# Reading a minibinder interface through its substitutions

The target is N-acetyl-gamma-glutamyl-phosphate reductase from Bacillales, an enzyme of arginine biosynthesis.

Target sequence: MKAVIIGATGYGGLELIRLLQSHPQIDALSCVSTSQSGEAIAKIYPHLTHMKSRLEALEIDQLVQGDELIFFATPHGVSSQLAPSFIEKGCVVIDLSGDFRLPGDEYRQWYQREPAPPQWQKKSIYGLTEWVDDTILDASLIANPGCFATASLLAILPLLKHQLIEPRLVIDGKTGVSGAGRTADATFIFSELNENIRPYRVVGHQHIPEMERYAKLFSGQPEVLITFTPHLVPMTRGMIVTIYAHVRPEYQAFDFNEVYQTYYEKSPFIRLFPNGFPQSKHVQGSNFCDIGWSFDQRTNQLIIIAAIDNLVKGAAGQAIQNANLRFGYPQESGLLFSPLSP

Starting binder, 92 residues: GRSSKLSELYKRNPGKINRKIDRMTVRQQKRLANQLYRLAQEADGEDKLIVLRVLMSVFEIGGFALSQLFEEEGPDLDDDFAELDALLDDDN

Computed backbone of the complex, before any changes:
């Protein structure tokens, strides 16, 4: 299988390169850059000095014949305009951006951009791999979930599906700064980031409508509403979400481990911690999503904590997991990295 | 229009386009990206593909994230194409 990475020079693209190099079913890789085409990848990224390949130009007819796997690791607004050209040639597209996660009217509202034409916007399959149905097996367009959406949905969906909790949730999010990209902005210099925890996009984060939509669709609970407060924390990689959920009165003695085990028994990347809490360091560099919980009887709140690497399970790792499902490869292919603790 | 002019300049010297983008401030690059995005909505065929290539170059040069996690501007109600028109100025 030949894979093509559009946006190869961003952190999402770099992570795809790292993971795809060891993928047994991907035997050819094109790394696309529009500003640095022709340059050796190693010249741009010295930690990749072992690679001899060069960055390629965005020339569709030169990149693909029509049976290739295309990853879009581009900012929002790019794949919505460009992905149809690859799909029309017969390629399968996995979009790491948010361009195809929402219906057109919600995309316009939350992204301040025009969606793709409706026939393409409707064509996408939301690739939360542990919850996606068999429509992924012949999908031409897969919308890869956002990082906060991945951690949050994996933690709450078993509980919502079995109606164990009220459908009004409070979620605190903490992310490493690699999610902000490489921008040379004054707010991202060391003296502004170091030793600083910063809330951002309070009530305005684009993952809010995503989490609500797919919590409703996968759980069957149409009334799901999510209050979400994201924070930047002074680490490069990693993500923690803390979820506060009110347990329905009839389930206050319920064994929540039973429901999590039911849904994740055959999910190789979900690790369950009924007697402890996950840490971002324990998933760093890996495709694991670690989930732990505790029921606080005094407040009738179930406190759920999930941890992922925002660049792996939250981005490139989930995209590769979606590719594995789409093409009938082993789900773990290219993803069997142990966490990099310390 | 602007899309055919950009296409002509890009085909002639894509490196010059990239150097002009690199000399812009972060704010100018963000404004240019929005202007190019709007131009792509109206462009067709090869011109649209070239507009999208230049848009991707703005993001690569500026180092912007996959998502607008930080520094989101309000809705762009400004129809100004100042940065794009400066990019299209062949004498600079």
């Amino acid at each position: 299988m030949k894979a093509v990475i559009i946006g190869a020079t961003g952190y999402g693209g770099l992570e795809l390169i790292r993971l795809l190099q060891s993928h047994p079913q991907i035997d050819a890789l094109s790394c696309v850059s529009t500003s640095q085409s022709g340059e050796a990848i190693a010249k741009i990224y010295p930690h990749l000095t072992h690679m001899k390949s060069r960055l390629e130009a965005l020339e569709i007819d030169q990149l693909v014949q029509g049976d290739e796997l295309i990853f879009f690791a581009t900012p929002h607004g790019v794949s919505s305009q460009l992905a149809p050209s690859f799909i029309e040639k017969g390629c399968v597209v996995i979009d790491l951006s948010g361009d195809f996660r929402l219906p057109g009217d919600e995309y316009r509202q939350w992204y301040q951009r025009e969606p793709a034409p409706p026939q393409w916007q409707k064509k996408s399959i939301y690739g939360l791999t542990e919850w996606v149905d068999d429509t992924i097996l012949d999908a031409s367009l897969i919308a890869n979930p956002g990082c906060f959406a991945t951690a949050s949905l994996l933690a709450i969906l078993p509980l919502l599906k079995h109606q164990l909790i009220e459908p009004r949730l409070v979620i605190d999010g903490k992310t490493g700064v690699s999610g902000a990209g490489r921008t040379a902005d004054a707010t991202f210099i060391f003296s502004e980031l170091n030793e600083n925890i910063r809330p951002y996009r309070v009530v305005g984060h684009q993952h809010i409508p995503e989490m609500e939509r797919y919590a409703k669709l996968f759980s069957g609970q149409p009334e799901v509403l999510i209050t979400f407060t994201p924070h930047l924390v002074p680490m490069t990689r990693g993500m923690i979400v803390t979820i506060y959920a009110h347990v329905r009165p009839e389930y206050q003695a319920f064994d929540f481990n039973e429901v999590y085990q039911t849904y994740y028994e055959k999910s190789p990347f979900i690790r369950l911690f009924p007697n402890g809490f996950p840490q971002s360091k324990h998933v760093q560099g890996s495709n694991f999503c670690d989930i732990g919980w505790s029921f606080d009887q005094r407040t009738n709140q179930l406190i759920i904590i999930a941890a992922i690497d925002n660049l792996v399970k939250g981005a490139a790792g989930q995209a590769i997991q979606n590719a594995n499902l789409r093409f009938g490869y082993p789900q773990e292919s290219g993803l069997l990295f142990s966490p990099l603790s310390p | 229009g602007r899309s055919s002019k950009l296409s002509e300049l890009y085909k002639r010297n894509p490196g010059k386009i990239n150097r002009k983008i690199d000399r812009m401030t972060v704010r100018q690059q963000k404004r240019l990206a929005n202007q190019l995005y709007r131009l792509a909505q109206e462009a067709d065929g090869e011109d649209k593909l070239i507009v999208l290539r230049v848009l991707m170059s703005v993001f690569e040069i500026g180092g912007f994230a996959l998502s607008q996690l930080f520094e989101e501007e309000g809705p762009d109600l400004d129809d100004d194409f100042a940065e794009l028109d400066a990019l299209l100025d062949d004498d600079n």

The binder's fourth helix lies against the target's S33–S35 loop and a nonpolar patch including I6, L58 and V78. Its third helix faces target R113 and E114, while its fifth reaches toward target Y200 and L232. All structures and binding outcomes here are computed predictions, and none has been measured.

## 1. Q41→N, L55→G and F64→N

In the starting binder, L55 rests on target V78. Q41 grazes target Q81 and E114, and F64 brushes target P75 and T183.

The sequence containing these substitutions is predicted to bind far more loosely, so the start is retained. No reliable bound arrangement emerges, leaving no contacts to interpret. Glycine may destabilize the fourth helix, but its effect cannot be separated from the others.

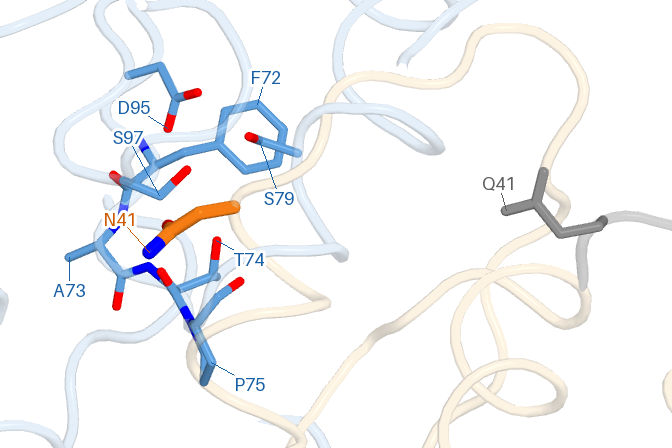
Q41→N overlaid on the earlier pose, with the old side chain gray, the new one orange and target residues, including T74, P75 and S79, blue. These views use one predicted model apiece and draw its polar contacts as dashes; some don't hold up in repeat predictions, and the text doesn't count them.

## 2. R53→K

Binder R53 lies against target T34 and L58, hydrogen-bonds to both and forms a salt bridge with target E59.

For R53→K, predicted binding is higher, making this the best design so far. Lysine keeps the positive charge and the same contacts, so these do not explain the gain. Its smaller tip may simply fit more easily.

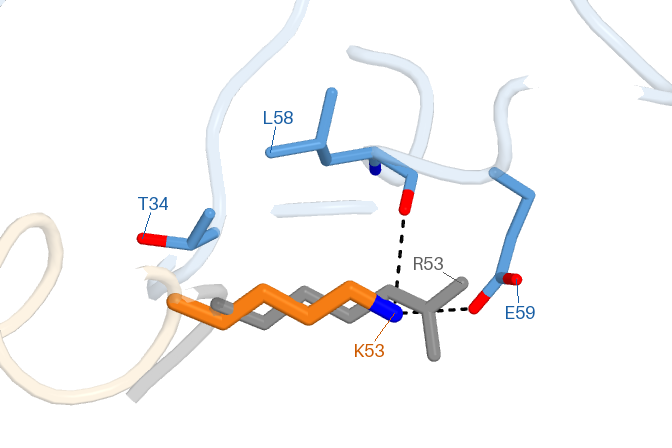
R53→K beside target T34, L58 and E59.

## 3. Q41→E, F64→P and A65→G

Binder Q41 now touches target E114, while F64 and A65, early in the fifth helix, meet target T183 and A180 respectively.

With these substitutions, binding would probably improve, and all three are carried forward. The binder shifts: P64 settles against target Y11 and G179, and binder E71 gains hydrogen bonds to target Y200 and H205. E41 stays on target E114, and G65 skims target F188. Proline often suits the start of a helix and may encourage the new seating, though it is not tested alone.

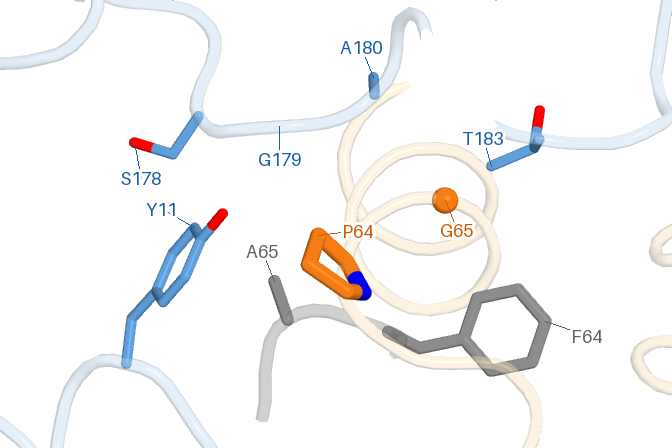
F64→P and A65→G near target Y11, G179, A180 and T183, with the old binder overlaid on the new pose.

## 4. Y37→I, K53→T and E72→S

Binder Y37 covers target H76, G77 and R113. K53 pairs with target E59, and E72 pairs with target R198 while touching Y200 and L232.

This variant is a weaker predicted binder than the best design so far and is set aside. I37 loses target H76, T53 loses target L58 and E59, and S72 keeps only target Y200. The smaller side chains probably fall short of useful partners.

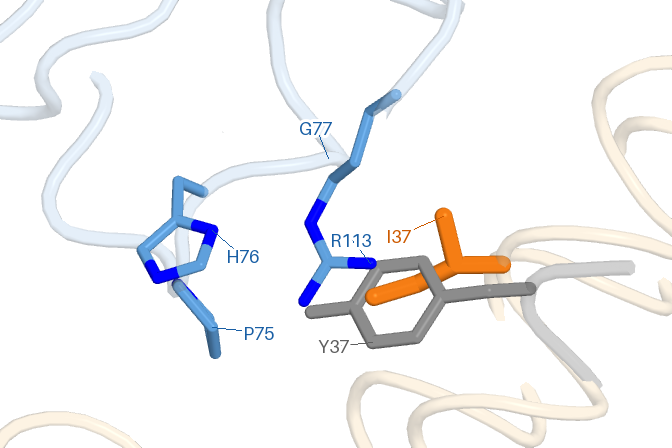
Y37→I beside target P75, H76, G77 and R113.

## 5. E41→A, L55→I, G65→A and E72→I

Binder E41 touches target E114, L55 and G65 lightly brush target V78 and F188 respectively, and E72 forms its salt bridge with target R198.

The sequence containing all four is predicted to bind more tightly and becomes the best design so far. I72 lies against target R198 and L232, suggesting that nonpolar packing can replace the charge pair. A41 still meets target E114, perhaps with less charge repulsion. I55 only grazes target V78 and A65 has no lasting contact, while binder M56 gains target I6. No single substitution can claim the improvement.

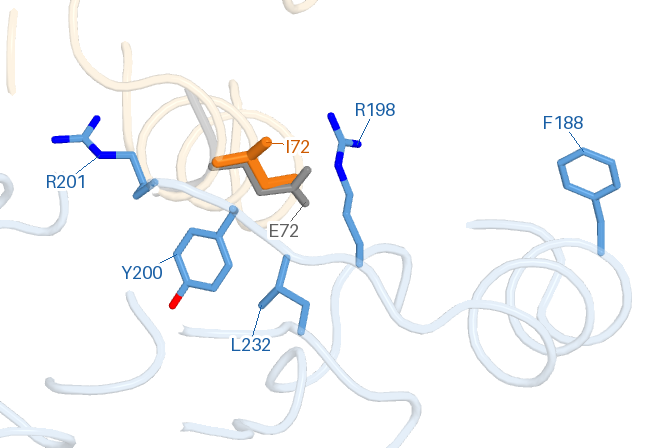
E72→I among target F188, R198, Y200, R201 and L232.

## 6. F59→Y, S67→D, I72→E and L77→Q

Binder F59 sits on target P75, and I72 on target R198 and L232. S67 has no regular partner, and L77 just reaches target Q112.

For this combination, computed binding is lower, so it is dropped. Y59 keeps target P75, D67 grazes target R201, and Q77 makes no lasting contact. E72 regains the salt bridge but gives up the packing, and binder E71 loses its contacts. This fits a preference for a nonpolar residue at 72 without proving it.

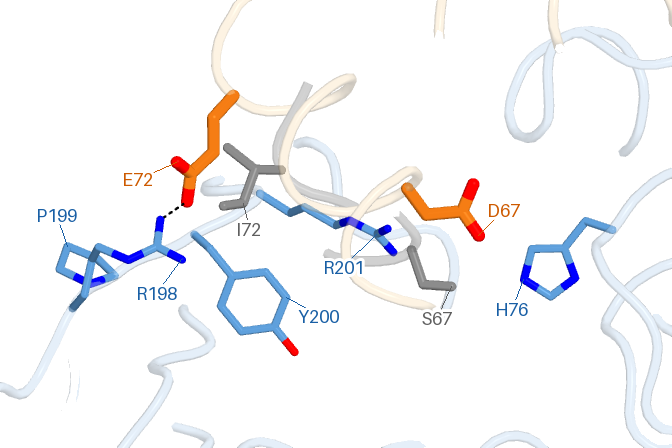
I72→E and S67→D near target H76, R198, Y200 and R201, with the old binder overlaid on the new pose.

## 7. N34→E, K48→Y and F70→Q

Binder N34 hydrogen-bonds to target R113, and K48 to target Q81. F70 makes glancing contact with target R113 and R201.

Binding would probably be compromised by these substitutions, and none is kept. E34 forms a salt bridge with target R113, Y48 preserves the bond to target Q81, and Q70 remains marginal. Binder M56 slips off target I6, but the contacts otherwise offer little explanation.

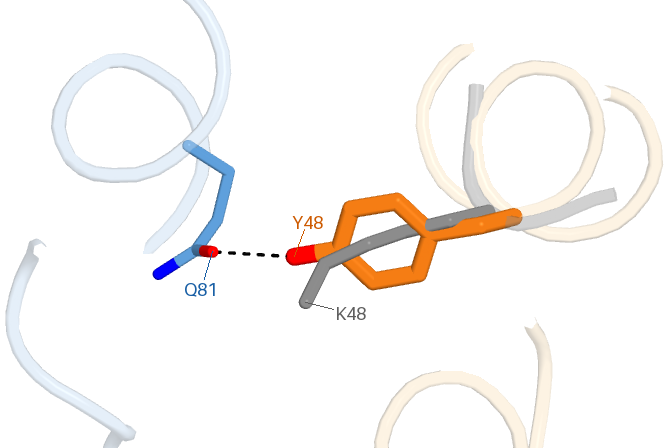
K48→Y beside target Q81.

## 8. D22→G, N34→D, D47→E and F59→P

Binder D22 and D47 have no consistent target partners. N34 bonds to target R113, and F59 rests on target P75.

This variant is predicted to be a far weaker binder than the best design so far and is discarded. D34 pairs with target R113, but P59 loses its contact and the binder sits differently. G22 and E47 remain unengaged. Proline within the fourth helix plausibly disrupts its backbone hydrogen bonding, and glycine may also loosen the second helix.

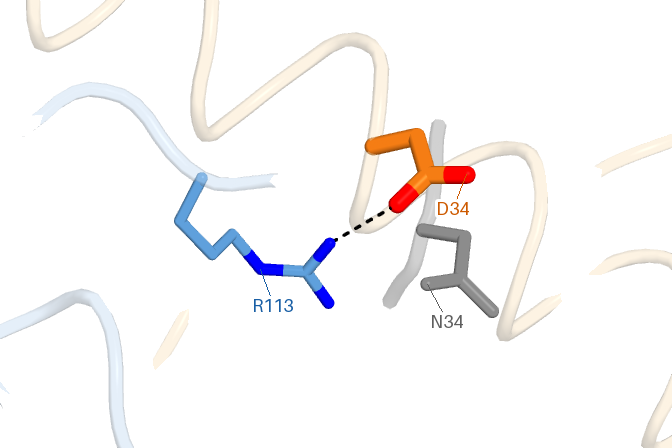
N34→D beside target R113.

## 9. N18→L, Q68→I and E71→L

Binder N18 touches target S35, Q68 skims target V177 and L232, and E71 hydrogen-bonds to target Y200 and H205.

The resulting sequence is predicted to bind about as tightly, so design 5 stands. L18 keeps target S35, and I68 nestles against target V177, I189 and L193. L71 stays on target Y200 without the hydrogen bonds. Either new packing offsets their loss, or they contribute little.

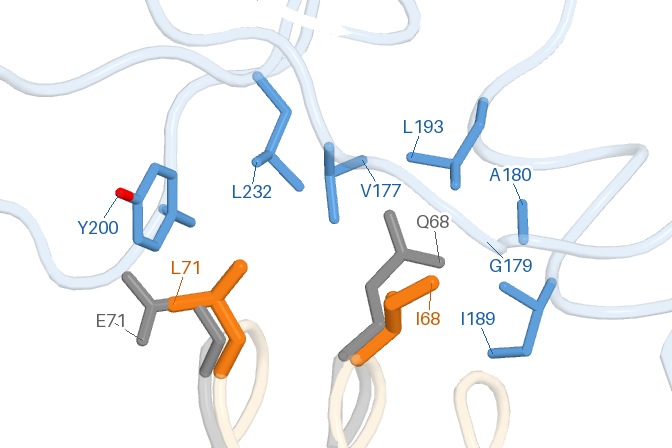
Q68→I and E71→L near target V177, I189, L193 and Y200.

## 10. E60→W

Binder E60 hydrogen-bonds to target S33 and S35 and to the backbone of target T34 and S35.

For E60→W, predicted binding is far lower, and glutamate stays. Tryptophan spreads over target T9, S35, Q36 and I44 but hydrogen-bonds only to S35, and binder N18, K48 and M56 each lose packing. A carboxylate can accept bonds from the loop's hydroxyls and backbone amides together, a role the bulky ring probably cannot fill.

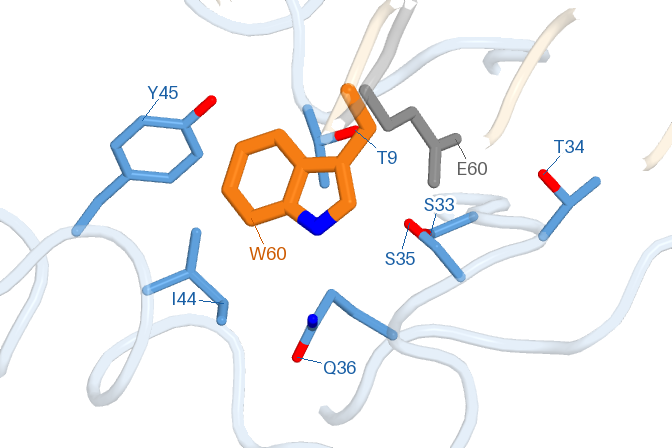
E60→W at target S33, T34 and S35, with T9, Q36 and I44 nearby.

## 11. S57→D, E60→K and E71→L

Binder S57 hydrogen-bonds to target T34, next to E60's hold on the same loop. E71 bonds to target Y200 and H205.

If these substitutions were adopted, binding would probably be severely compromised, so they are left behind. D57 still bonds to the loop and L71 still touches target Y200, but K60 turns to target T9 and Y45. Replacing a hydrogen-bond acceptor with a positively charged donor at 60 is the likeliest cause, given design 10, though D57 may contribute.

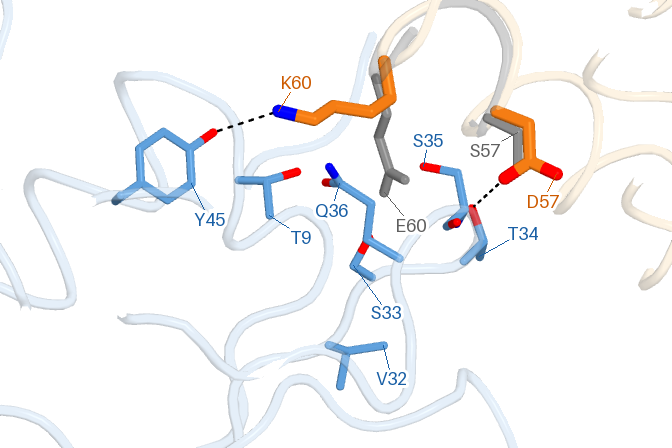
E60→K and S57→D near target T9, S33, T34, S35 and Y45.

## 12. Y37→F, P64→E, Q68→F and P75→F

Binder Y37 bonds to the backbone of target H76, and P64 touches target Y11. Q68 grazes target V177 and L232, while the binder's own P75 meets target Q112.

This variant is about level with the best design so far in predicted binding and does not replace it. F37 keeps the ring packing without the hydrogen bond, and E64 bonds to target Y11. F68 covers a patch including target F188, I189 and L193, while F75 adds target H76, Y111 and Q206. A broader interface apparently need not be a better one.

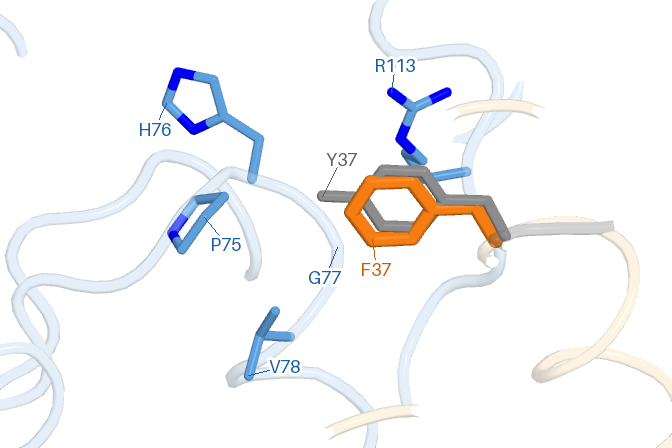
Y37→F beside target H76, G77, V78 and R113.

## 13. N34→E, Q68→N and E71→D

Binder N34 bonds to target R113, Q68 sits loosely by target V177 and L232, and E71 bonds to target Y200 and H205.

The sequence containing these substitutions is expected to bind with roughly unchanged tightness and is not carried forward. E34 gains a salt bridge to target R113, N68 stays peripheral, and the shorter D71 loses its hydrogen bonds. Glutamate at 34 thus seems tolerable, suggesting that design 7 suffers from its other substitutions.

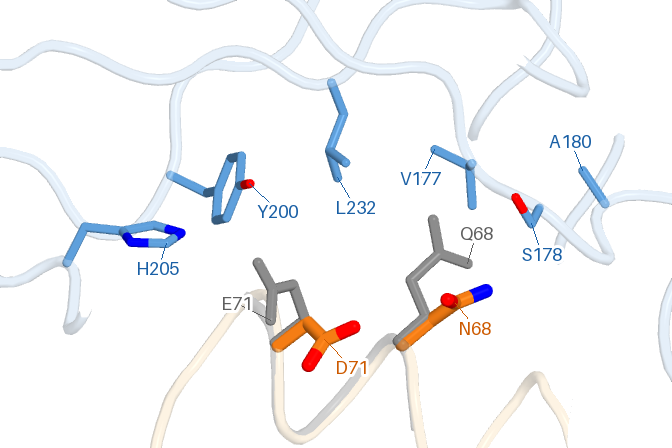
Q68→N and E71→D near target V177, S178, Y200 and H205.

## 14. N18→H, K53→L and E60→N

Binder N18 touches target S35, K53 engages target T34, L58 and E59, and E60 grips the target's S33–S35 loop.

For this set, modelled binding is lower, and design 5 remains in place. H18 keeps its contact, but L53 loses the salt bridge and the bond to target L58. N60 bonds to target T9, S35 and Q36, releasing S33 and the loop backbone. Losing the charge at either 53 or 60 could account for the decline.

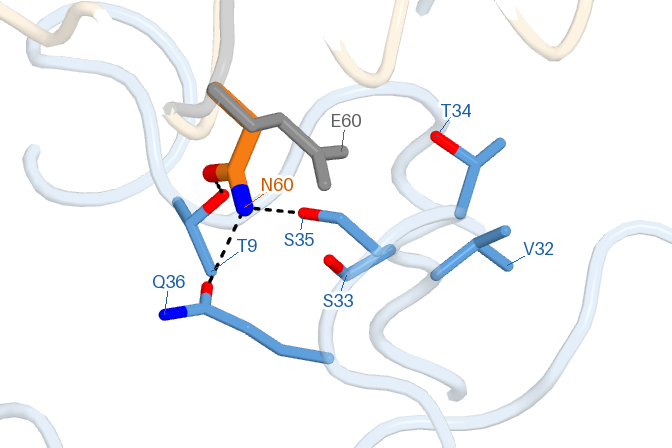
E60→N among target T9, S33, T34, S35 and Q36.

## 15. E71→M

Binder E71 leans on target Y200 and hydrogen-bonds to it and to target H205.

With methionine here, binding would probably be about the same, so E71 is retained. M71 lies against target Y200 and L232 without those bonds, while the backbone of binder E73 gains one to target R201. This lone substitution suggests that the polar contacts at 71 are replaceable.

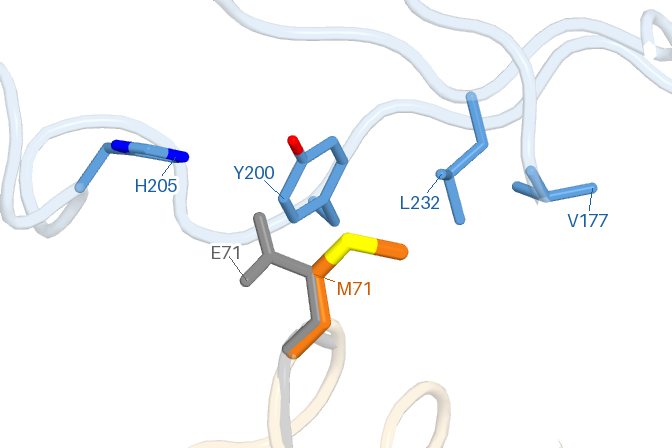
E71→M near target V177, Y200, H205 and L232.

## What this target wants from a binder

The best overall is design 5, predicted to bind far better than the start. Its net substitutions are Q41→A, R53→K, L55→I, F64→P and E72→I.

Final sequence: GRSSKLSELYKRNPGKINRKIDRMTVRQQKRLANQLYRLAAEADGEDKLIVLKVIMSVFEIGGPALSQLFEIEGPDLDDDFAELDALLDDDN

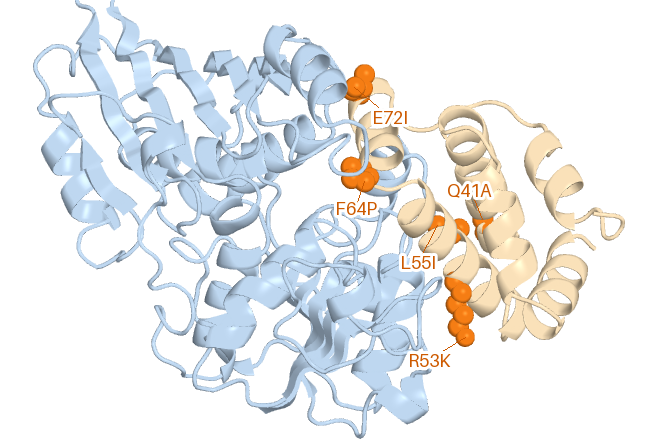
The final complex, with the target pale blue, the binder pale orange and side chains that differ from the start as orange spheres.

The predictions most clearly favor glutamate at binder position 60, accepting hydrogen bonds from the target's S33–S35 loop. They also favor lysine at 53, reaching across target L58 to E59. Around these, the best design keeps a small polar S57 on the loop and nonpolar L52, M56 and F59 against neighboring surfaces, though none is tested alone.

On evidence from combined substitutions, the predictions lean toward an aromatic ring at binder position 37, a small neutral residue at 41 and a nonpolar one at 72. Proline at 64 accompanies a gain but may not be essential, and positions 68 and 71 accept varied chemistry.

They argue against bulk or positive charge at 60, shorter uncharged residues at 53, and glycine or proline within the fourth helix. Overall, they favor preserving that helix's close fit over adding contacts at the edges of the site.